# Mutating a nanobody against a DUF2442 protein

The target is a DUF2442 domain-containing protein from the Terrabacteria group.

Target sequence: MIPKLFQVKPLEGYRLLLEYSNGEKRILDTSYWLEKPMYQELKNVTLFNTVKISGITVMWVNGQDIAPDDLYEYSLPVAVSVII

Starting nanobody, numbered sequentially rather than by an antibody scheme: QVQLQESGGGLVQAGGSLRLSCAASGTISDFNATGWYRQAPGKERELVAGINNDGNTLYADSVKGRFTISRDNAKNTVYLQMNSLKPEDTAVYYCAVGNWLSAGSTDDVDYWGQGTQVTVSS

Predicted starting complex, target first:
Amino acid sequence: MIPKLFQVKPLEGYRLLLEYSNGEKRILDTSYWLEKPMYQELKNVTLFNTVKISGITVMWVNGQDIAPDDLYEYSLPVAVSVII
Amino acid sequence: QVQLQESGGGLVQAGGSLRLSCAASGTISDFNATGWYRQAPGKERELVAGINNDGNTLYADSVKGRFTISRDNAKNTVYLQMNSLKPEDTAVYYCAVGNWLSAGSTDDVDYWGQGTQVTVSS
């Protein structure tokens, strides 16, 4: 069962940092989508940085989104640094 | 510009309850989340609870099941209901608005309130 998405933050290199309501953090490299003609507007960094939570997924100001299952399935868990 | 004003803090016995309020002036809908941080003396400010624009919530492990965050959009106000309070909950509680509310960093918080003291006696 995929947890609910809580927050999103754009990172350099067209990546997204995602945090889910169970505390899980993941990074999505959006390159897969940016190769598609439909998503090529997101190569504009100003537009890319408009990403916000929309329901259970993310949306950019131009109305584009990514399927919620794809956010989770294509993202990778963030390695947690041990604080000593 | 956003201004945040906390209220509801005070002195309470262990096991008791308090309800904190954060009244916002200005537009906060442009940000992803609103939440509460706390800072005990000598400690770093830590995330307690957050609520995003769609109503999804996140809690620190130390408060899960005891604290509930909620929002009243008509009053532009966020609440923190604190039940089963413990002495280790003693801290200044800060309302925060931002696009990313990190458990370990405050760098992405856009606006802070002035803080309200919560003191839990044994």
């Amino acid at each position: 069962m995929i947890p609910k998405l809580f927050q999103v933050k754009p990172l350099e290199g067209y990546r997204l940092l995602l945090e889910y309501s169970n505390g899980e953090k993941r990074i999505l490299d959006t390159s897969y989508w940016l190769e598609k003609p439909m998503y090529q507007e997101l190569k504009n960094v100003t537009l890319f940085n408009t990403v916000k939570i929309s329901g259970i997924t993310v949306m950019w100001v131009n109305g584009q989104d990514i399927a919620p299952d794809d956010l989770y399935e294509y993202s990778l868990p963030v390695a947690v640094s041990v604080i000593i | 510009q956003v201004q945040l004003q906390e209220s509801g803090g005070g002195l309470v016995q262990a096991g008791g309850s308090l309800r904190l309020s954060c009244a916002a002036s200005g537009t906060i809908s442009d940000f992803n989340a609103t939440g509460w941080y706390r800072q005990a003396p000598g400690k770093e400010r830590e995330l307690v609870a957050g609520i995003n624009n769609d109503g999804n919530t996140l809690y620190a492990d130390s408060v899960k099941g005891r604290f509930t965050i909620s929002r009243d959009n008509a009053k532009n106000t966020v609440y923190l209901q604190m039940n089963s309070l413990k002495p280790e909950d003693t801290a200044v509680y800060y309302c925060a608005v931002g696009n990313w509310l990190s458990a370990g960093s405050t760098d992405d918080v856009d606006y802070w309130g002035q803080g309200t003291q919560v003191t839990v006696s044994s």

The structures and binding effects described here may be plausible, but all are computed, not measured.

## 1. Leu58→Asp and Asp108→Thr

Do Leu58→Asp and Asp108→Thr hurt the nanobody's binding? Yes, predicted binding is weaker than for the starting design, which remains the parent.

In the parent, Leu58 of CDR2 rests against the target's Phe6 and Glu19, while Asp108 of CDR3 forms a salt bridge with the target's Lys9. The mutant cannot be placed reliably on the target. It plausibly suffers both from putting a negative charge near a glutamate and from removing one beside a lysine, but we cannot separate the two effects.

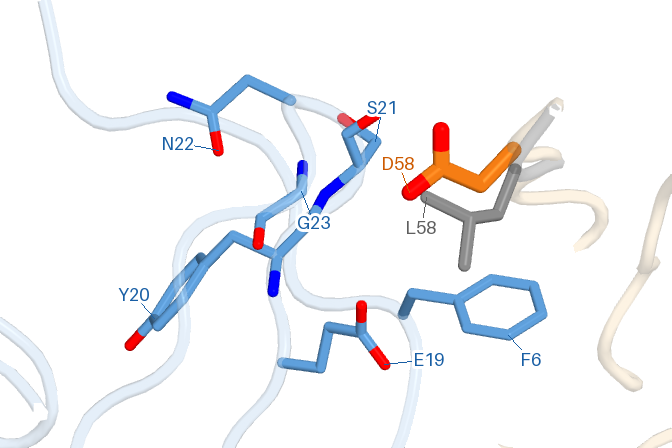
Leu58→Asp laid onto the parent's pose, with the old side chain gray, the new one orange and target residues, including Phe6 and Glu19, blue. Dashes in these pictures mark polar contacts in a single prediction; the description keeps to bonds found in a majority of the models.

## 2. Asp54→Val

Does Asp54→Val reduce how well the nanobody holds onto the target? No, the predicted hold becomes firmer.

Asp54, in CDR2, touches the target's Gly55 and hydrogen-bonds to its backbone. Valine gives up the bond but keeps the contact, and also reaches the target's Ile53. The added nonpolar packing seems to be worth more than the lost bond. This mutant becomes the parent.

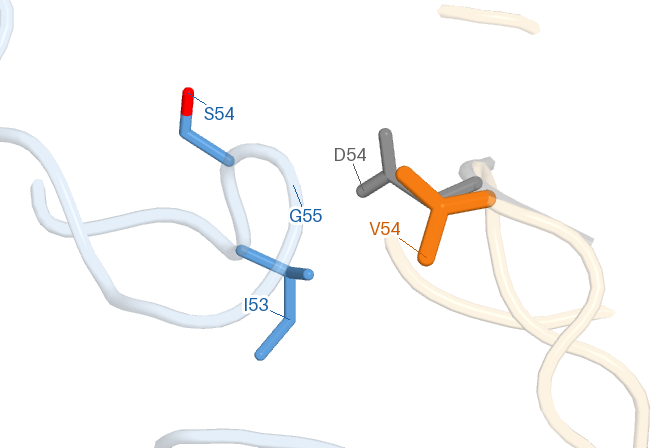
Asp54→Val beside the target's Ile53, Ser54 and Gly55.

## 3. Leu58→Ser and Leu101→Ser

Do Leu58→Ser and Leu101→Ser weaken binding? Yes, predicted binding falls sharply, and the parent stays.

The parent's Leu58 covers the target's Phe6 and Glu19, and Leu101 in CDR3 bonds through its backbone to the target's Gln7. Serine could in principle make that backbone bond, so the loss of two large nonpolar side chains is the likelier cause. Without a trustworthy structure for the mutant, this remains an inference.

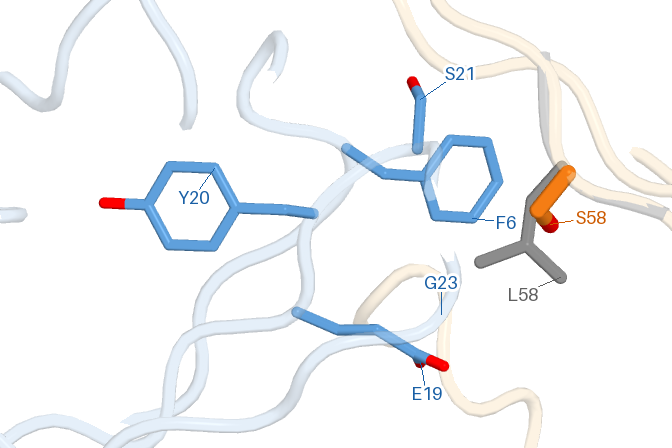
Leu58→Ser superimposed on the parent's pose, near the target's Phe6, Glu19 and Ser21.

## 4. Asn53→Val and Leu101→Phe

Is complex formation favoured or disfavoured by Asn53→Val with Leu101→Phe? Favoured, according to the prediction.

Asn53 in CDR2 only grazes the target's Ile53, whereas valine settles against it, a natural pairing of branched hydrocarbons. The nanobody's Phe101 keeps the backbone bond to the target's Gln7, and its Asn32 gains a hydrogen bond to the backbone of the target's Phe6. The new packing is an attractive explanation, though either mutation could be responsible. Both are carried forward.

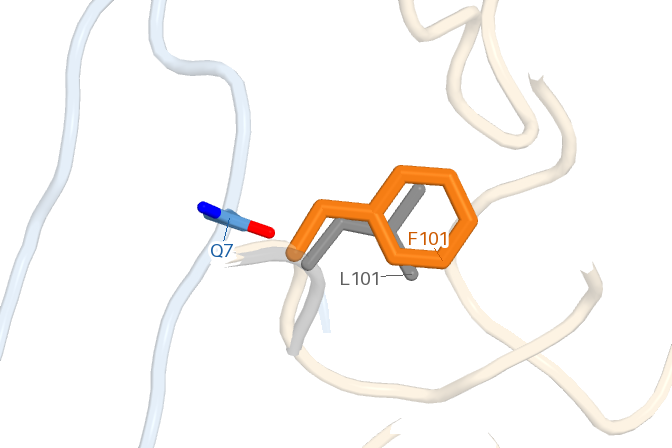
Leu101→Phe next to the target's Gln7.

## 5. Ala33→Leu

Does Ala33→Leu hurt binding? Yes, it is predicted to, so the parent keeps alanine.

Ala33 in CDR1 touches the target's Phe6, and leucine extends that contact to Gln7. Next door, however, the nanobody's Asn32 loses its bond to the backbone of the target's Phe6. The larger side chain may gain its packing at its neighbour's expense.

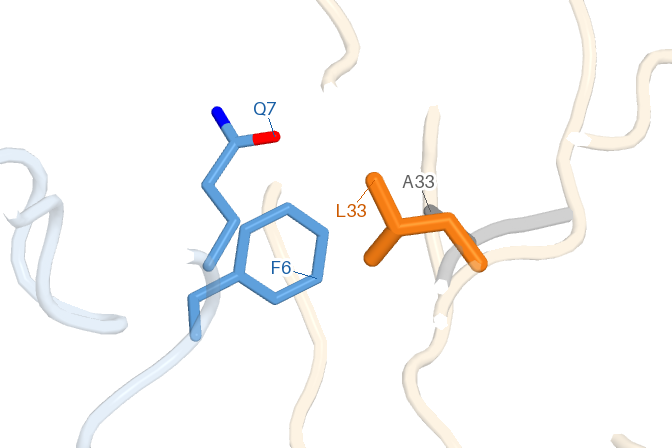
Ala33→Leu with the target's Phe6 and Gln7.

## 6. Leu58→Met and Gly104→Ser

Do Leu58→Met and Gly104→Ser loosen the nanobody's hold? Yes, the modelled hold is reduced, and neither is kept.

In this parent, Leu58 meets the target's Phe6, Glu19 and Ser21. Methionine retains only the first two, and the nanobody's Asn32 again loses its bond to the target backbone. Position 104 in CDR3 makes no lasting contact as either glycine or serine, so suspicion falls on the methionine.

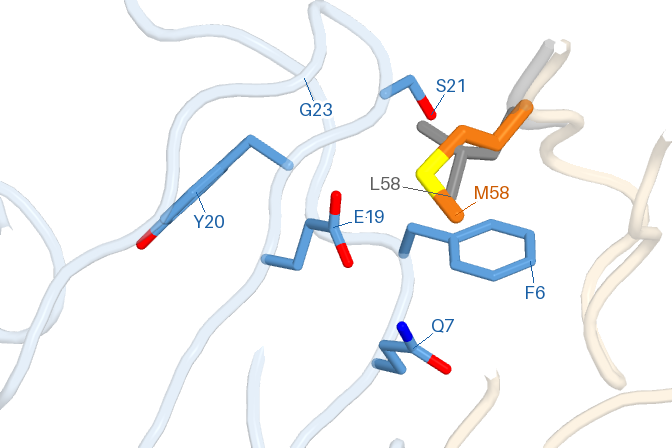
Leu58→Met among the target's Phe6, Glu19 and Ser21.

## 7. Leu58→Met

Does Leu58→Met weaken binding on its own? Yes, computed binding is weaker, and the parent is unchanged.

The same contacts disappear: residue 58 no longer meets the target's Ser21, and the nanobody's Asn32 lets go of the target's Phe6. Methionine is therefore enough to cause a loss. It is nonpolar too, so this site probably prefers leucine's branched shape to a longer, more flexible chain.

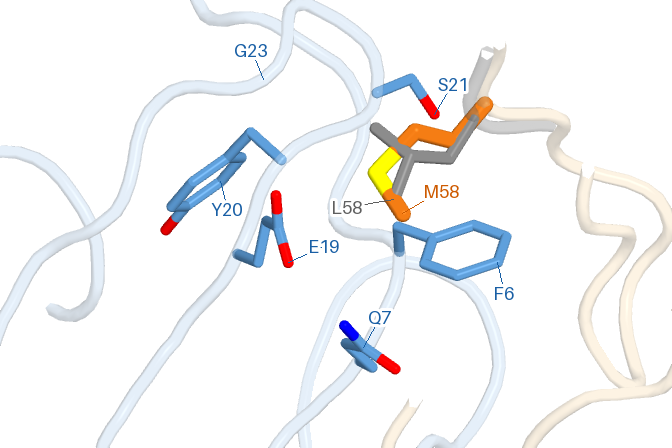
Leu58→Met alone, with the target's Phe6, Glu19 and Ser21.

## 8. Asn32→Gln and Leu58→Met

Is complex formation favoured or disfavoured when Asn32→Gln accompanies Leu58→Met? Disfavoured in the prediction, so the parent stands.

In CDR1, the longer glutamine trades asparagine's bond to the backbone of the target's Phe6 for one to the backbone of Ile53, and lies against the target's Lys52. The nanobody's Met58 still misses the target's Ser21. Since methionine alone is already costly, we learn little about the glutamine's own worth.

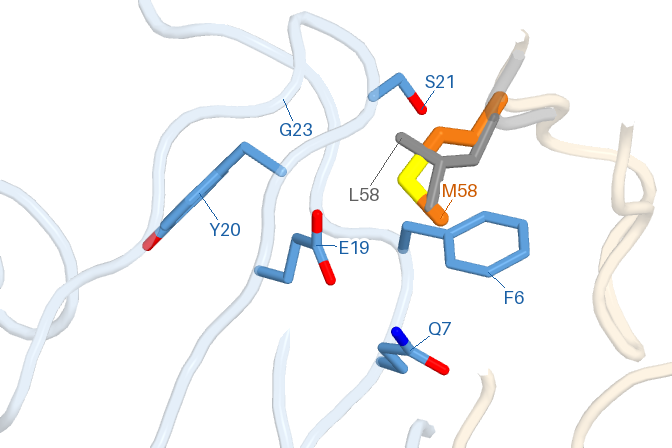
Leu58→Met in the double mutant, near the target's Phe6, Glu19 and Ser21.

## 9. Asn56→Leu

Does Asn56→Leu hurt binding? Yes, the predicted loss is large, and the mutation is dropped.

Asn56 in CDR2 leans on the target's Lys4 and hydrogen-bonds to the backbone of Leu5. Leucine keeps the first contact, but its side chain cannot make the bond. The nanobody's Asn52 and Thr57 also lose their bonds to the target's Leu5 and Ser21, respectively, while its Asn32 switches from the target's Phe6 to Ile53. Asn56 appears to support a whole polar network.

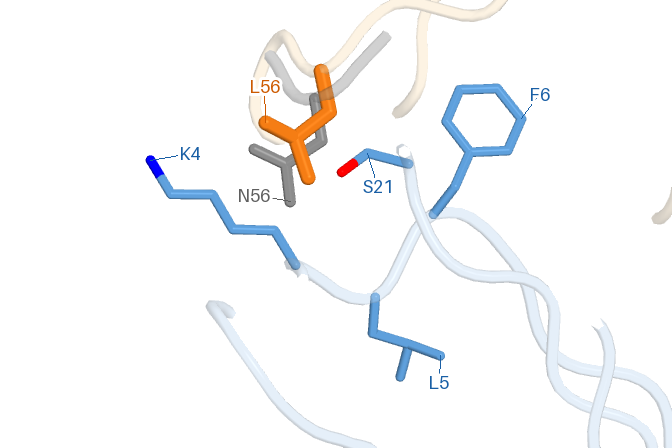
Asn56→Leu beside the target's Lys4, Leu5, Phe6 and Ser21.

## 10. Trp100→Tyr and Phe101→Asp

Do Trp100→Tyr and Phe101→Asp reduce the nanobody's grip? Yes, it is expected to be far weaker, and both are discarded.

The parent's Trp100, in CDR3, spreads across the target's Gln7, Val8, Lys9, Leu17 and Glu19, and its Phe101 makes the backbone bond to that same Gln7. No dependable arrangement emerges for the mutant. Tyrosine offers a smaller ring and aspartate replaces a nonpolar ring with a charge, so either might unsettle the loop.

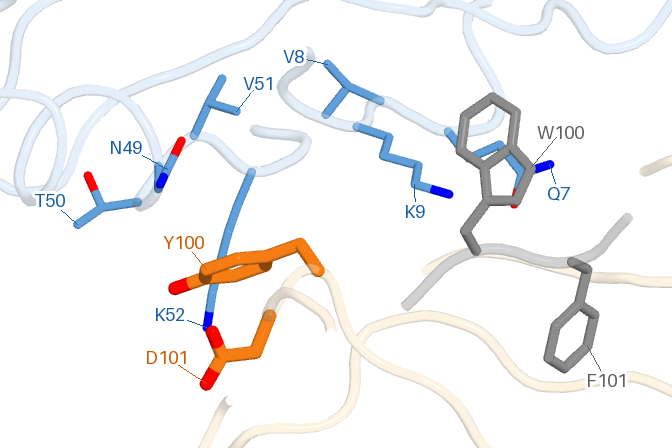
Trp100→Tyr and Phe101→Asp laid onto the parent's pose, with the target's Gln7, Val8 and Lys9.

## 11. Asn32→Gln and Ala33→Leu

Do Asn32→Gln and Ala33→Leu weaken binding? No, together they are predicted to strengthen it.

The nanobody's Gln32 lies against the target's Lys52 and bonds to the backbone of Ile53 in place of Phe6. Its Leu33 covers the target's Gln7 as well as Phe6. Why should leucine fare differently now? Alone, it cost Asn32 a hydrogen bond, but glutamine anchors elsewhere and may allow the extra packing without that penalty. We have not seen glutamine alone, so the credit goes to the pair, and this mutant becomes the parent.

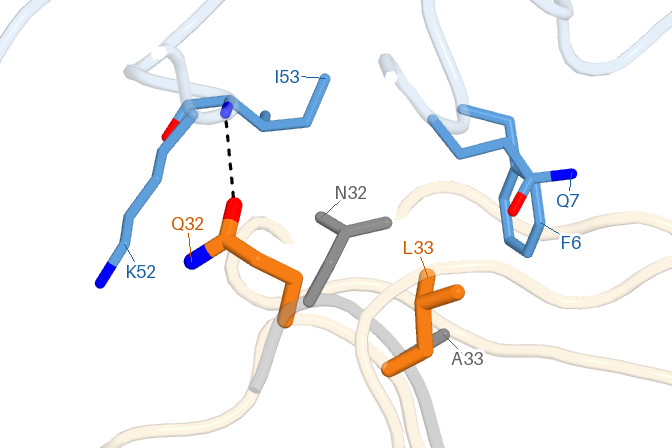
Asn32→Gln and Ala33→Leu with the target's Phe6, Gln7, Lys52 and Ile53.

## 12. Asn56→Leu

In the new parent, is complex formation favoured or disfavoured by Asn56→Leu? It is predicted to be disfavoured, so asparagine stays.

Leucine now touches the target's Phe6 and Ser21 as well as Lys4, and the nanobody's Trp100 picks up contact with the target's Glu19. Yet nanobody residues 52 and 56 both lose their bonds to the target's Leu5 backbone, and Thr57 loses its bond to the target's Ser21. Extra packing apparently cannot repay those bonds.

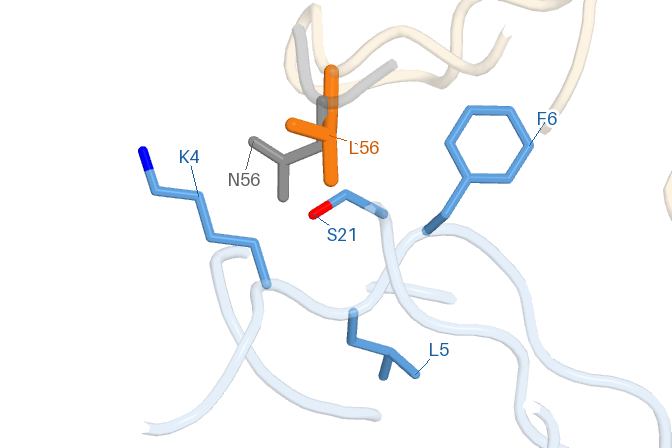
Asn56→Leu in this parent, near the target's Lys4, Leu5, Phe6 and Ser21.

## 13. Asn52→Ile

Does Asn52→Ile hurt binding? Yes, predicted binding suffers badly, and the parent is retained.

Asn52 in CDR2 bonds to the backbone of the target's Leu5 and Phe6 while resting against Phe6. Isoleucine has no amide with which to make those bonds. That is the likely cause, although the mutant's position on the target is too uncertain to inspect.

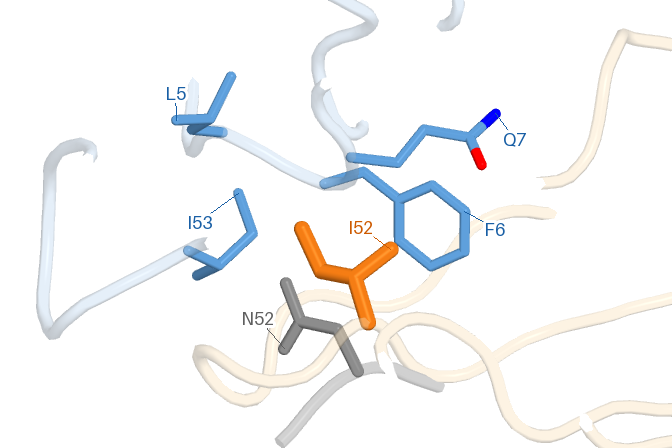
Asn52→Ile overlaid on the parent's pose, by the target's Leu5 and Phe6.

## 14. Trp100→Leu and Asp108→Arg

Do Trp100→Leu and Asp108→Arg reduce how well the nanobody holds on? Yes, the computed hold is greatly reduced, and neither goes forward.

The parent's Trp100 covers the target's Gln7, Val8, Lys9 and Leu17, and its Asp108 pairs with that lysine. Leucine offers much less surface, and arginine would bring two positive charges together. Both may contribute, but the mutant yields no reliable complex to examine.

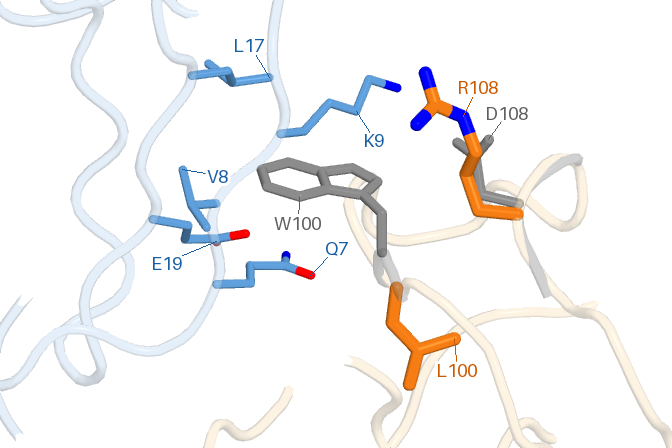
Trp100→Leu and Asp108→Arg laid onto the parent's pose, with the target's Gln7, Lys9 and Leu17.

## 15. Gln32→Tyr and Trp100→Phe

Do Gln32→Tyr and Trp100→Phe weaken binding? Yes, by a wide margin in the prediction, so the parent stays.

Tyrosine still touches the target's Lys52 but lacks glutamine's bond to the backbone of the target's Ile53, and the nanobody's Val53 loses contact with that isoleucine too. Phenylalanine reaches the same target residues as tryptophan, though with a smaller ring. The visible damage points to the tyrosine, but that does not clear the phenylalanine.

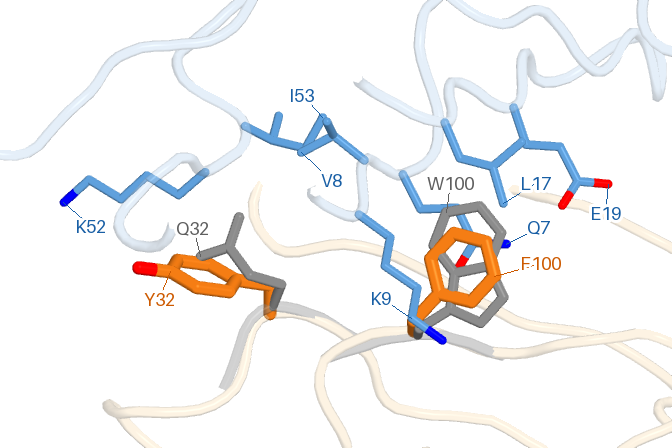
Trp100→Phe and Gln32→Tyr with target residues including Gln7, Lys9, Leu17, Lys52 and Ile53.

## 16. Gly50→Phe and Phe101→Leu

Is complex formation favoured or disfavoured by Gly50→Phe with Phe101→Leu? Strongly disfavoured, as modelled, and both are set aside.

Gly50 in CDR2 just brushes the target's Phe6, and a bulky ring may have no room there. At nanobody position 101, leucine made the same backbone bond to the target's Gln7 in earlier parents. Crowding at position 50 is thus a reasonable guess, though the mutant has no well-defined placement and the leucine may share the blame.

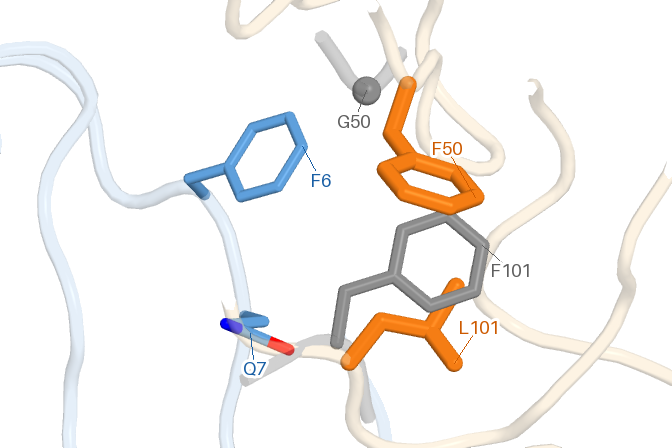
Phe101→Leu and Gly50→Phe near the target's Phe6 and Gln7.

## 17. Asp30→Tyr and Asn99→Ser

Do Asp30→Tyr and Asn99→Ser hurt binding? No, predicted binding is essentially unchanged.

Position 30 in CDR1 makes no persistent contact in parent or mutant, and position 99 in CDR3 only skims the target's Val8 in both. The nanobody's Trp100 gains contact with the target's Glu19, without evident benefit. These positions seem peripheral, and the parent is kept.

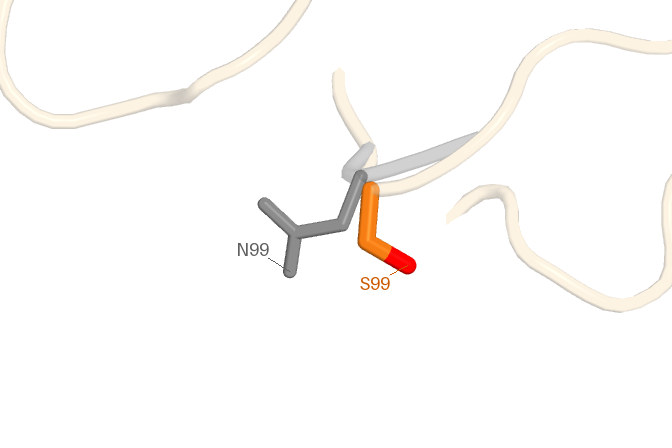
Asn99→Ser, with no target residue near enough to be drawn.

## 18. Leu33→Asp and Asn56→Asp

Do Leu33→Asp and Asn56→Asp loosen the nanobody's hold? Yes, the predicted hold is much weaker, and the parent remains.

The first mutation puts a charge where leucine lay against the target's Phe6 and Gln7. The second, beside the target's Lys4, preserves asparagine's shape but removes the donor group that probably bonds to the target's Leu5 backbone. Either could be costly, and the mutant cannot be positioned with confidence.

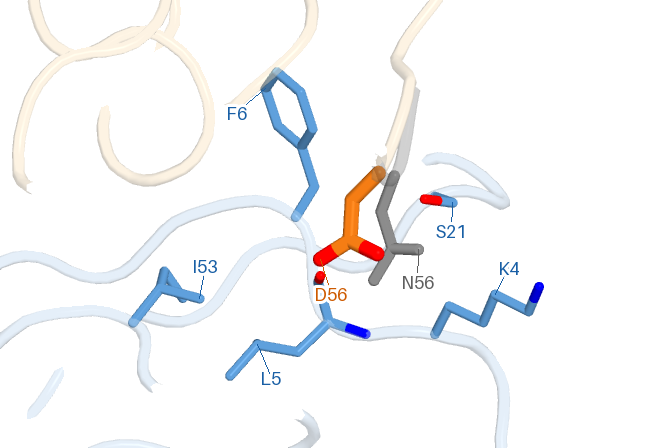
Asn56→Asp superimposed on the parent's pose, beside the target's Lys4, Leu5 and Phe6.

## What does this target want from a binder?

The best design is mutant 11, which carries Asn32→Gln, Ala33→Leu, Asn53→Val, Asp54→Val and Leu101→Phe. Its interface is modelled with confidence, and its predicted binding is far better than that of the starting nanobody.

Final sequence: QVQLQESGGGLVQAGGSLRLSCAASGTISDFQLTGWYRQAPGKERELVAGINVVGNTLYADSVKGRFTISRDNAKNTVYLQMNSLKPEDTAVYYCAVGNWFSAGSTDDVDYWGQGTQVTVSS

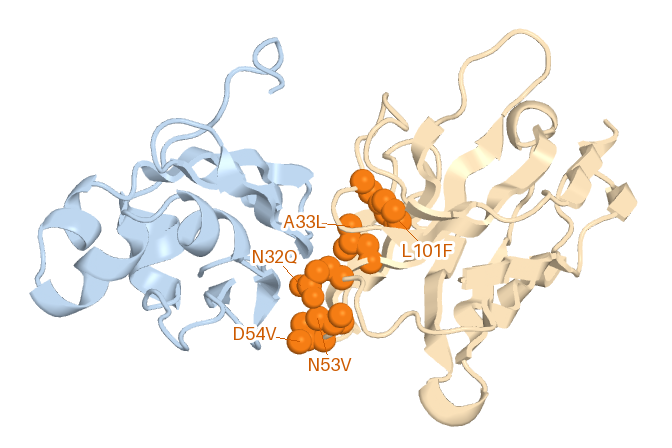
The final complex, with the target pale blue, the nanobody pale orange and the side chains that differ from the start as orange spheres.

The predictions favour well-fitted nonpolar side chains around the target's Phe6: leucine at nanobody position 58, and leucine at 33 when paired with Gln32, which bonds to the backbone of the target's Ile53. They also favour valines at nanobody positions 53 and 54, against the target's Ile53 and Gly55. Beside these, the nanobody's Asn52 and Asn56 supply amides for the target backbone at Leu5 and Phe6, while the backbone of its Thr57 bonds to the target's Ser21.

In CDR3, the favoured combination is a broad Trp100 over the target's Gln7, Val8, Lys9 and Leu17, Phe101 with its backbone bond to that glutamine, and an acidic Asp108 facing that lysine. Each of these was changed only alongside another mutation, so their individual importance is less certain.

The predictions argue against making nanobody positions 52 or 56 nonpolar and against methionine at 58. More tentatively, they discourage small polar or charged residues at 33, 58 and 101, bulky rings at 32 and 50, a smaller side chain at 100, and loss of the negative charge at 108.